Reading substitutions in an antibody against a GIY-YIG domain-containing protein

The target, from a GIY-YIG domain-containing protein: MTAAVYMLRCADGSYYVGSTSAEDRERRLLEHQSGAYRGYTYSRRPVELVWSEEFDRLTDAYAAEHQIKGWSRAKKEALIRGDWAAIRELAKRR

The starting antibody Fv: VH: QVQLQQSGPRLVRPSQTLSLTCAISGDSISNTNAYWSWIRQSPSRGLEWLGRTTFKLFWYNYYAVSVKSRITVNPDTSRNQFTLQLNSVTPEDTALYYCARAIRYSFDKYMFDYWGQGTLVTVSS VL: QSALTQPASVSGSPGQSITISCTGTSSDDVDIDSVSWYQQHPDKAPKVLLYDVSKRASGVSSRFSGSKSGNTASLTISGLQAEDQADYHCSSRTSDGLDVFGGGTKLTVL

Here is the predicted structure of the unmutated complex.
Amino acid sequence: MTAAVYMLRCADGSYYVGSTSAEDRERRLLEHQSGAYRGYTYSRRPVELVWSEEFDRLTDAYAAEHQIKGWSRAKKEALIRGDWAAIRELAKRR
Amino acid sequence: QVQLQQSGPRLVRPSQTLSLTCAISGDSISNTNAYWSWIRQSPSRGLEWLGRTTFKLFWYNYYAVSVKSRITVNPDTSRNQFTLQLNSVTPEDTALYYCARAIRYSFDKYMFDYWGQGTLVTVSS
Amino acid sequence: QSALTQPASVSGSPGQSITISCTGTSSDDVDIDSVSWYQQHPDKAPKVLLYDVSKRASGVSSRFSGSKSGNTASLTISGLQAEDQADYHCSSRTSDGLDVFGGGTKLTVL
């Protein structure tokens, strides 16, 4: 089953990382923006989709979501740019 | 224009490791829509998909059940290439080996749009 | 034993139409909605012919068409020509994300 992991930039400049089934991704984004979800993003609207990727398996998507949530702001911003060289350089310090 | 160039030995002894390399030009191995695949062909089995590696956030590997215990597909981002390693080969592993790119053209849909030239590998004493 | 079944051979005369079938077996839950077809001439690598059941790859003649019904995808070649003599392979992906090929069909043009 295919899933999507996505990252939103919130109005306060924070990042929210979530996952959903890939066919539900567009609906989920509209629900965040409209305030249908009363979680983290509700009080931090408007939100902007800044990155998304599809994964072939739910377990791969959950692992990716977990990893990205733990990333520094610098790595999250490198991911948004698609700057894999920067991501690799930032990962070397670990 | 994407091109896949294969290299590696054509004769391997039984019980040894078969090792092949596929060099990519015209695309990046880190293309998140690409699935870098190995496929072999023999008269008795036709085309047989062996496995793939793909980059999404990490490297994700998928292997055919028939070879899962013996196969490794490794990306090399610095050389823009990927390798096949198949351990403990027998004469039944004698085949024409191809590397190929499977490209995602739509949600959850893929096609093998570029193939290497093929490498005939014989497993014999 | 492949999760996709094709006839071993098919023949036709120049100008005729022929059809090659690709049937999913129930054991592997193969996605017939995403079948792709490959043409392979002797001593050459396969080349993508159709994808998404019926869409033609770049440069492929409109003589090649695809369809599906139930758990079977079909490749039809109309106006058969001598250069169509080749092996034809279907492929798709299982629900576990593994790729699979059919056994292949040898087309002979008489």

The site runs from a strand bearing E53, E54 and F55, through loop residues D56 and R57, to a helical surface that includes A64, I68 and W84. Target residues have no prefix, while H: and L: mark the antibody's heavy and light chains, each numbered sequentially. All structures are computed, and each substitution's effect is inferred from how the predicted interface scores, with nothing measured. Every mutant is made from the template, the best design so far, and compared with it.

What does H:F58P/L:D96E do? The predicted effect is negative. In the template, H:F58 of CDR-H2 rests against Q67, while L:D96 of CDR-L3 only grazes R57. The mutant cannot be placed on the target with confidence. Proline removes the aromatic ring and may distort the loop, but the two substitutions cannot be judged separately.

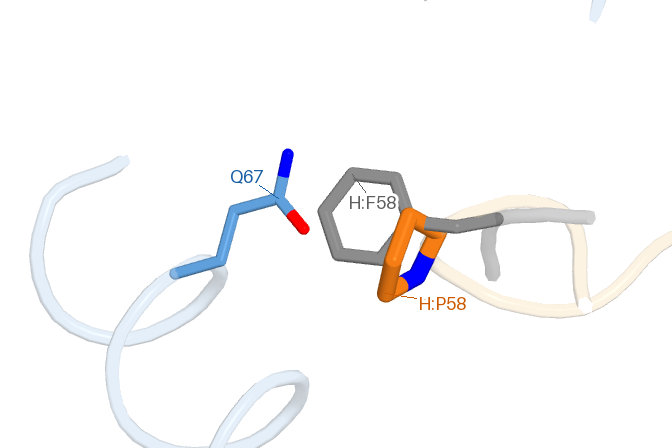
H:F58P beside Q67, with the old side chain gray, the new one orange and the target blue. These views use one predicted model apiece and draw its polar contacts as dashes; the text follows the consensus of the predictions, so the two can differ.

How does H:R52N/H:F55M fare? It is predicted to be deleterious. H:R52 forms a salt bridge with D56, and H:F55 lies against W84. Asparagine has no charge to offer the aspartate, and methionine has no ring to offer the tryptophan. Either loss could matter, and the mutant yields no reliable complex to inspect.

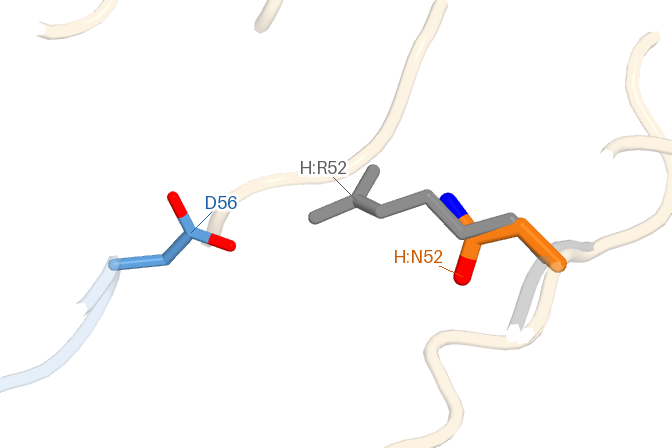
H:R52N near D56, with the mutant laid onto the template's pose.

What follows from H:R104Q/L:L98Q? The pair is expected to reduce affinity. H:R104 in CDR-H3 pairs its charge with E54, whereas L:L98 has only marginal contact with R57. The new contacts are uncertain. Losing the salt bridge is a plausible cause, although the light-chain substitution may contribute.

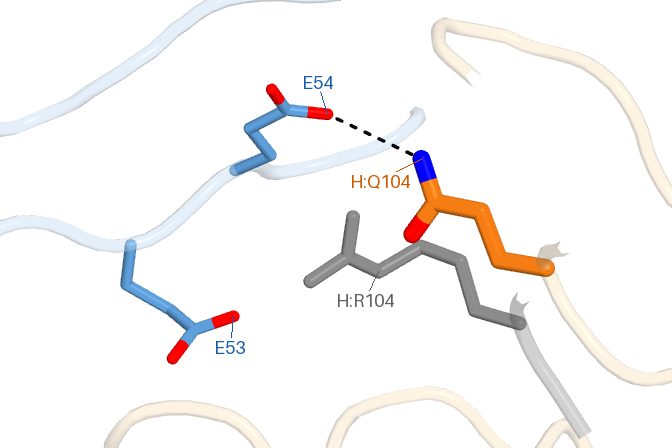
H:R104Q with target residues E53 and E54.

What happens with H:K56R? This mutant is inferior by the score. The lysine lies along E53 and F55, and with arginine there the antibody has no dependable placement. Since both side chains are positive, charge alone seems insufficient. The broader guanidinium group may fit this stretch of strand less well.

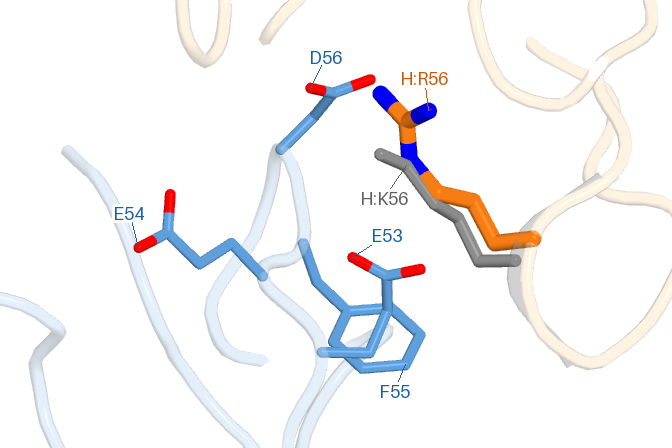
H:K56R alongside E53, E54, F55 and D56.

How does H:Y110F compare with the template? It is predicted to be neutral and is not kept. The tyrosine, in CDR-H3, hydrogen-bonds to D56, while phenylalanine lacks the hydroxyl and scarcely reaches it. That bond appears dispensable, perhaps because D56 has another polar partner in H:R52.

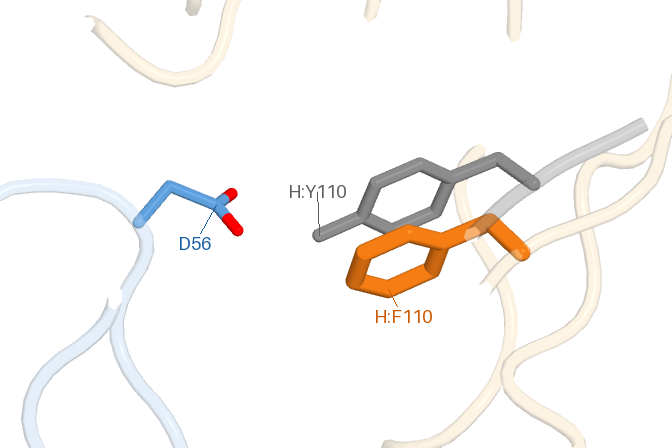
H:Y110F next to D56.

What is the effect of H:T32S? The score is essentially unchanged, so the template stays. Threonine and serine both hydrogen-bond to E53 from CDR-H1. The hydroxyl survives the exchange, and threonine's extra methyl group seems to add little.

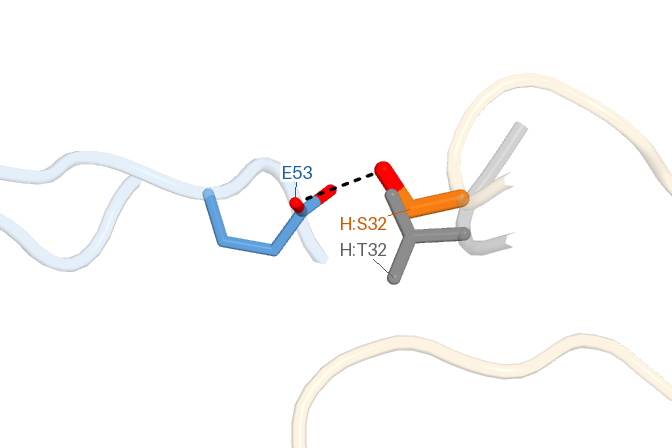
H:T32S next to E53.

Where does H:R52H/H:F58N rank? It is inferior to the template by the score, and its position on the target is unresolved. Histidine is shorter than arginine and mostly uncharged, making it an unlikely replacement in the salt bridge to D56. Asparagine puts a small polar group where a ring met Q67. Either change may be responsible.

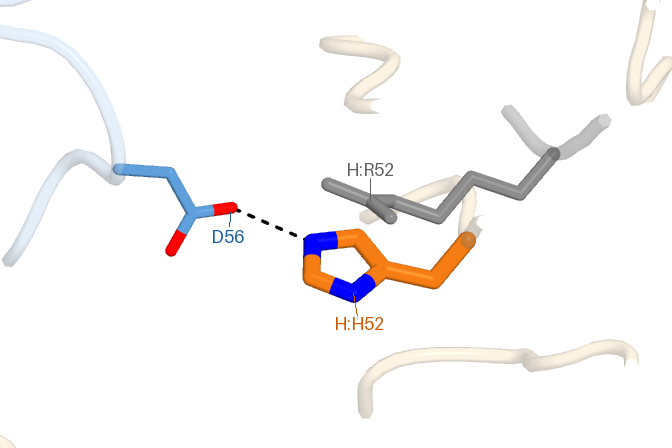
H:R52H with target residue D56.

What comes of H:L57K/H:R104L? Its predicted effect is negative. H:L57 sits in a hydrophobic pocket formed by A64, I68, W71 and W84, where burying a lysine would probably be costly. Leucine in place of H:R104 also gives up the charge that pairs with E54. Both explanations rest on the template, since the mutant's modelled complex is unreliable.

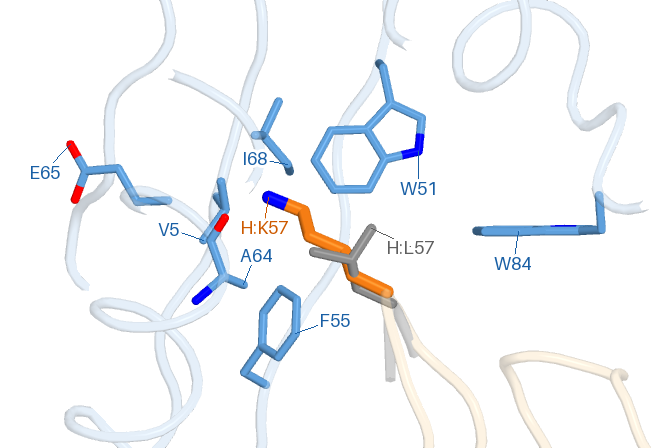
H:L57K among W51, F55, A64, I68 and W84, with the mutant overlaid on the template's pose.

How does H:L57I/H:Y60I fare? It is expected to enhance affinity and becomes the template. H:I57 keeps the leucine's contacts with A64, I68, W71 and W84 and also reaches W51 and L79. H:I60 lies against F55 and D60, as the tyrosine did, and the neighboring H:F58 gains contact with A63 and A64. Isoleucine's branching may suit the pocket better, or the smaller residue at H:60 may let the loop settle. The gain belongs to the pair.

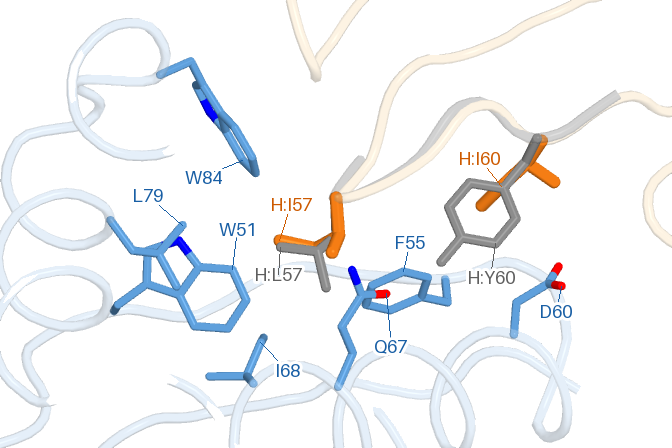
H:L57I/H:Y60I with W51, F55, D60, Q67, I68, L79 and W84.

What does L:G97A do? The predicted effect is positive, and the alanine is carried forward. Glycine at this CDR-L3 position makes no consistent contact with the target, but alanine touches D56. H:Y35 also gains a hydrogen bond to D56 and presses against it. The added methyl group may fill a small gap or stiffen the loop, helping to organize the residues around the aspartate.

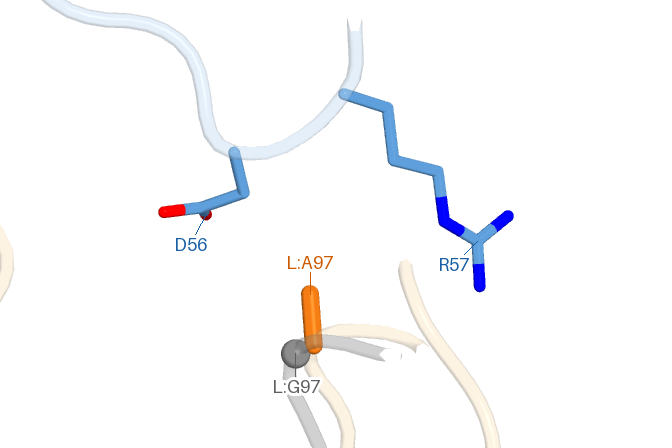
L:G97A beside D56 and R57.

What happens with H:F58T? It is predicted to be deleterious. The phenylalanine now covers A63 and A64, whose small side chains leave room for a ring against the helix. Threonine holds no lasting contact there, and a salt bridge that H:K56 makes with E53 in this template disappears too. This single substitution suggests that the ring both supplies contact and steadies the rest of CDR-H2.

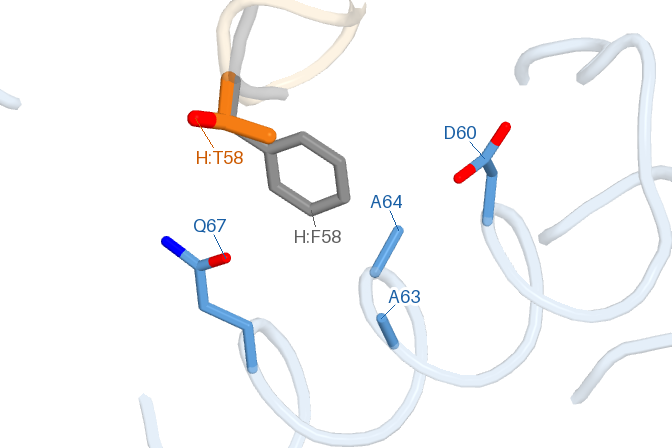
H:F58T with D60, A63, A64 and Q67.

How does H:Y110F/L:R93W compare? It is expected to reduce affinity greatly, and no trustworthy complex emerges. Both original residues engage D56, H:Y110 through a hydrogen bond and L:R93 through a salt bridge. Because H:Y110F alone is neutral in the starting design, suspicion falls on replacing the arginine with a bulky, uncharged tryptophan. The template has since changed, however, and the two losses may compound each other.

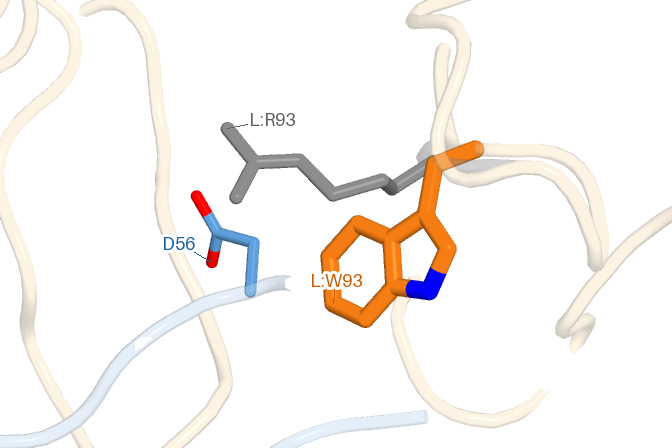
L:R93W near D56, with the mutant superimposed on the template's pose.

What is the effect of H:F107W? It is predicted to be neutral, and the template keeps phenylalanine. H:F107 in CDR-H3 touches T2, A22 and E54. Tryptophan stays against E54 but exchanges the other contacts for R25. This part of the site seems to accept either ring, with new contact roughly offsetting what is lost.

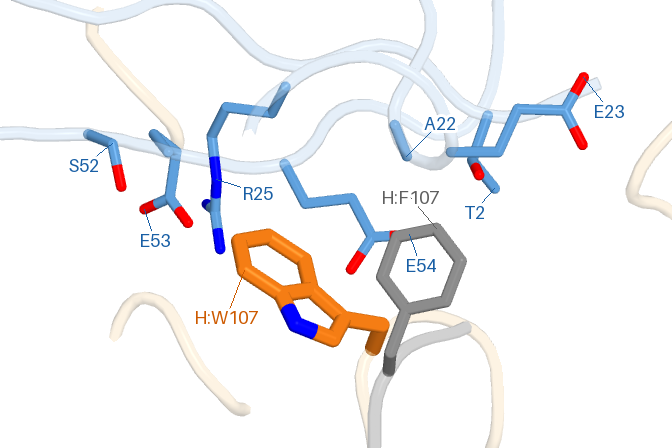
H:F107W with nearby target residues, including T2, A22, R25 and E54.

What follows from H:F58H/H:R104T? The mutant is far inferior by the score. Histidine is a more polar ring than the one covering A63 and A64, and threonine cannot reproduce the salt bridge to E54. With the new arrangement too uncertain to read, the contacts do not explain how the large drop divides between them.

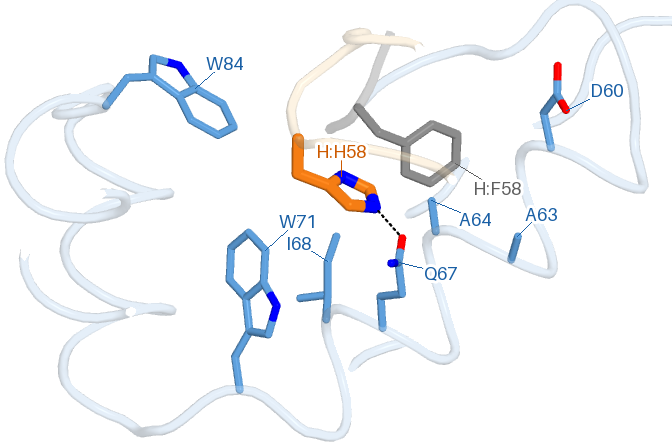
H:F58H with nearby target residues, including D60, A63, A64 and Q67.

What does H:Y35K do? It is predicted to be beneficial and joins the template. The tyrosine in CDR-H1 touches D56 and hydrogen-bonds to it, whereas lysine forms a salt bridge. H:D108 also gains a backbone hydrogen bond with E54. A positive side chain plausibly suits the aspartate better than a hydroxyl does, and it may ease the repulsion between D56 and the nearby H:D108.

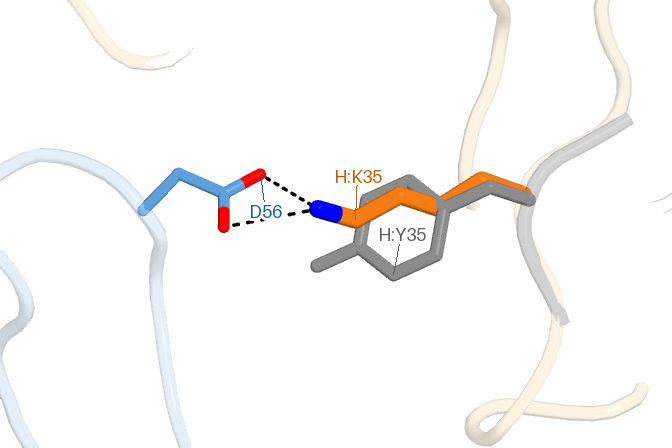
H:Y35K next to D56.

The best design overall carries H:Y35K/H:L57I/H:Y60I/L:G97A. It is far superior to the start by the score, although its interface is predicted with only moderate confidence.

Its sequence: VH: QVQLQQSGPRLVRPSQTLSLTCAISGDSISNTNAKWSWIRQSPSRGLEWLGRTTFKIFWINYYAVSVKSRITVNPDTSRNQFTLQLNSVTPEDTALYYCARAIRYSFDKYMFDYWGQGTLVTVSS VL: QSALTQPASVSGSPGQSITISCTGTSSDDVDIDSVSWYQQHPDKAPKVLLYDVSKRASGVSSRFSGSKSGNTASLTISGLQAEDQADYHCSSRTSDALDVFGGGTKLTVL

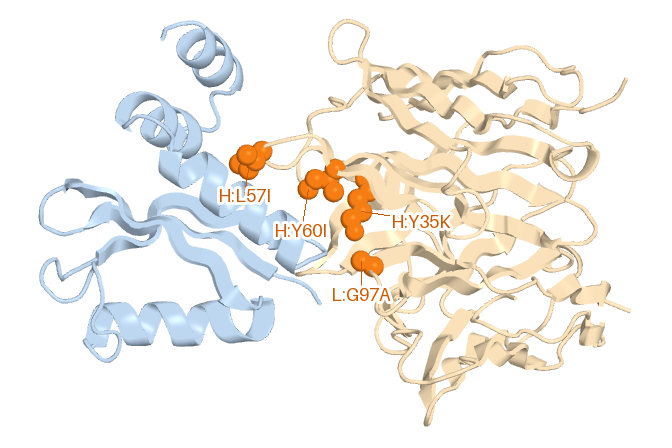
The whole final complex, with the target pale blue, the antibody pale orange and the side chains that differ from the start as orange spheres.

The predictions favor a binder that meets the target's acidic stretch with positive charge. H:K35, H:R52 and L:R93 converge on D56, with the small L:A97 alongside, while H:R104 pairs with E54 and H:K56 with E53. Lysine is preferred to arginine at H:56. The case for keeping H:R52, H:R104 and L:R93 is less direct, since each is replaced only together with another residue.

They also favor a hydrophobic CDR-H2: isoleucine at H:57 in the pocket around I68 and W84, paired with isoleucine at H:60 against F55, and phenylalanine at H:58 over A63 and A64. Conservative substitutions at H:32, H:107 and H:110 appear tolerated. The changes to avoid, on these predictions, are removing positive charge from around E54 and D56, putting a small or polar residue at H:58 and, probably, placing a charge in the hydrophobic pocket.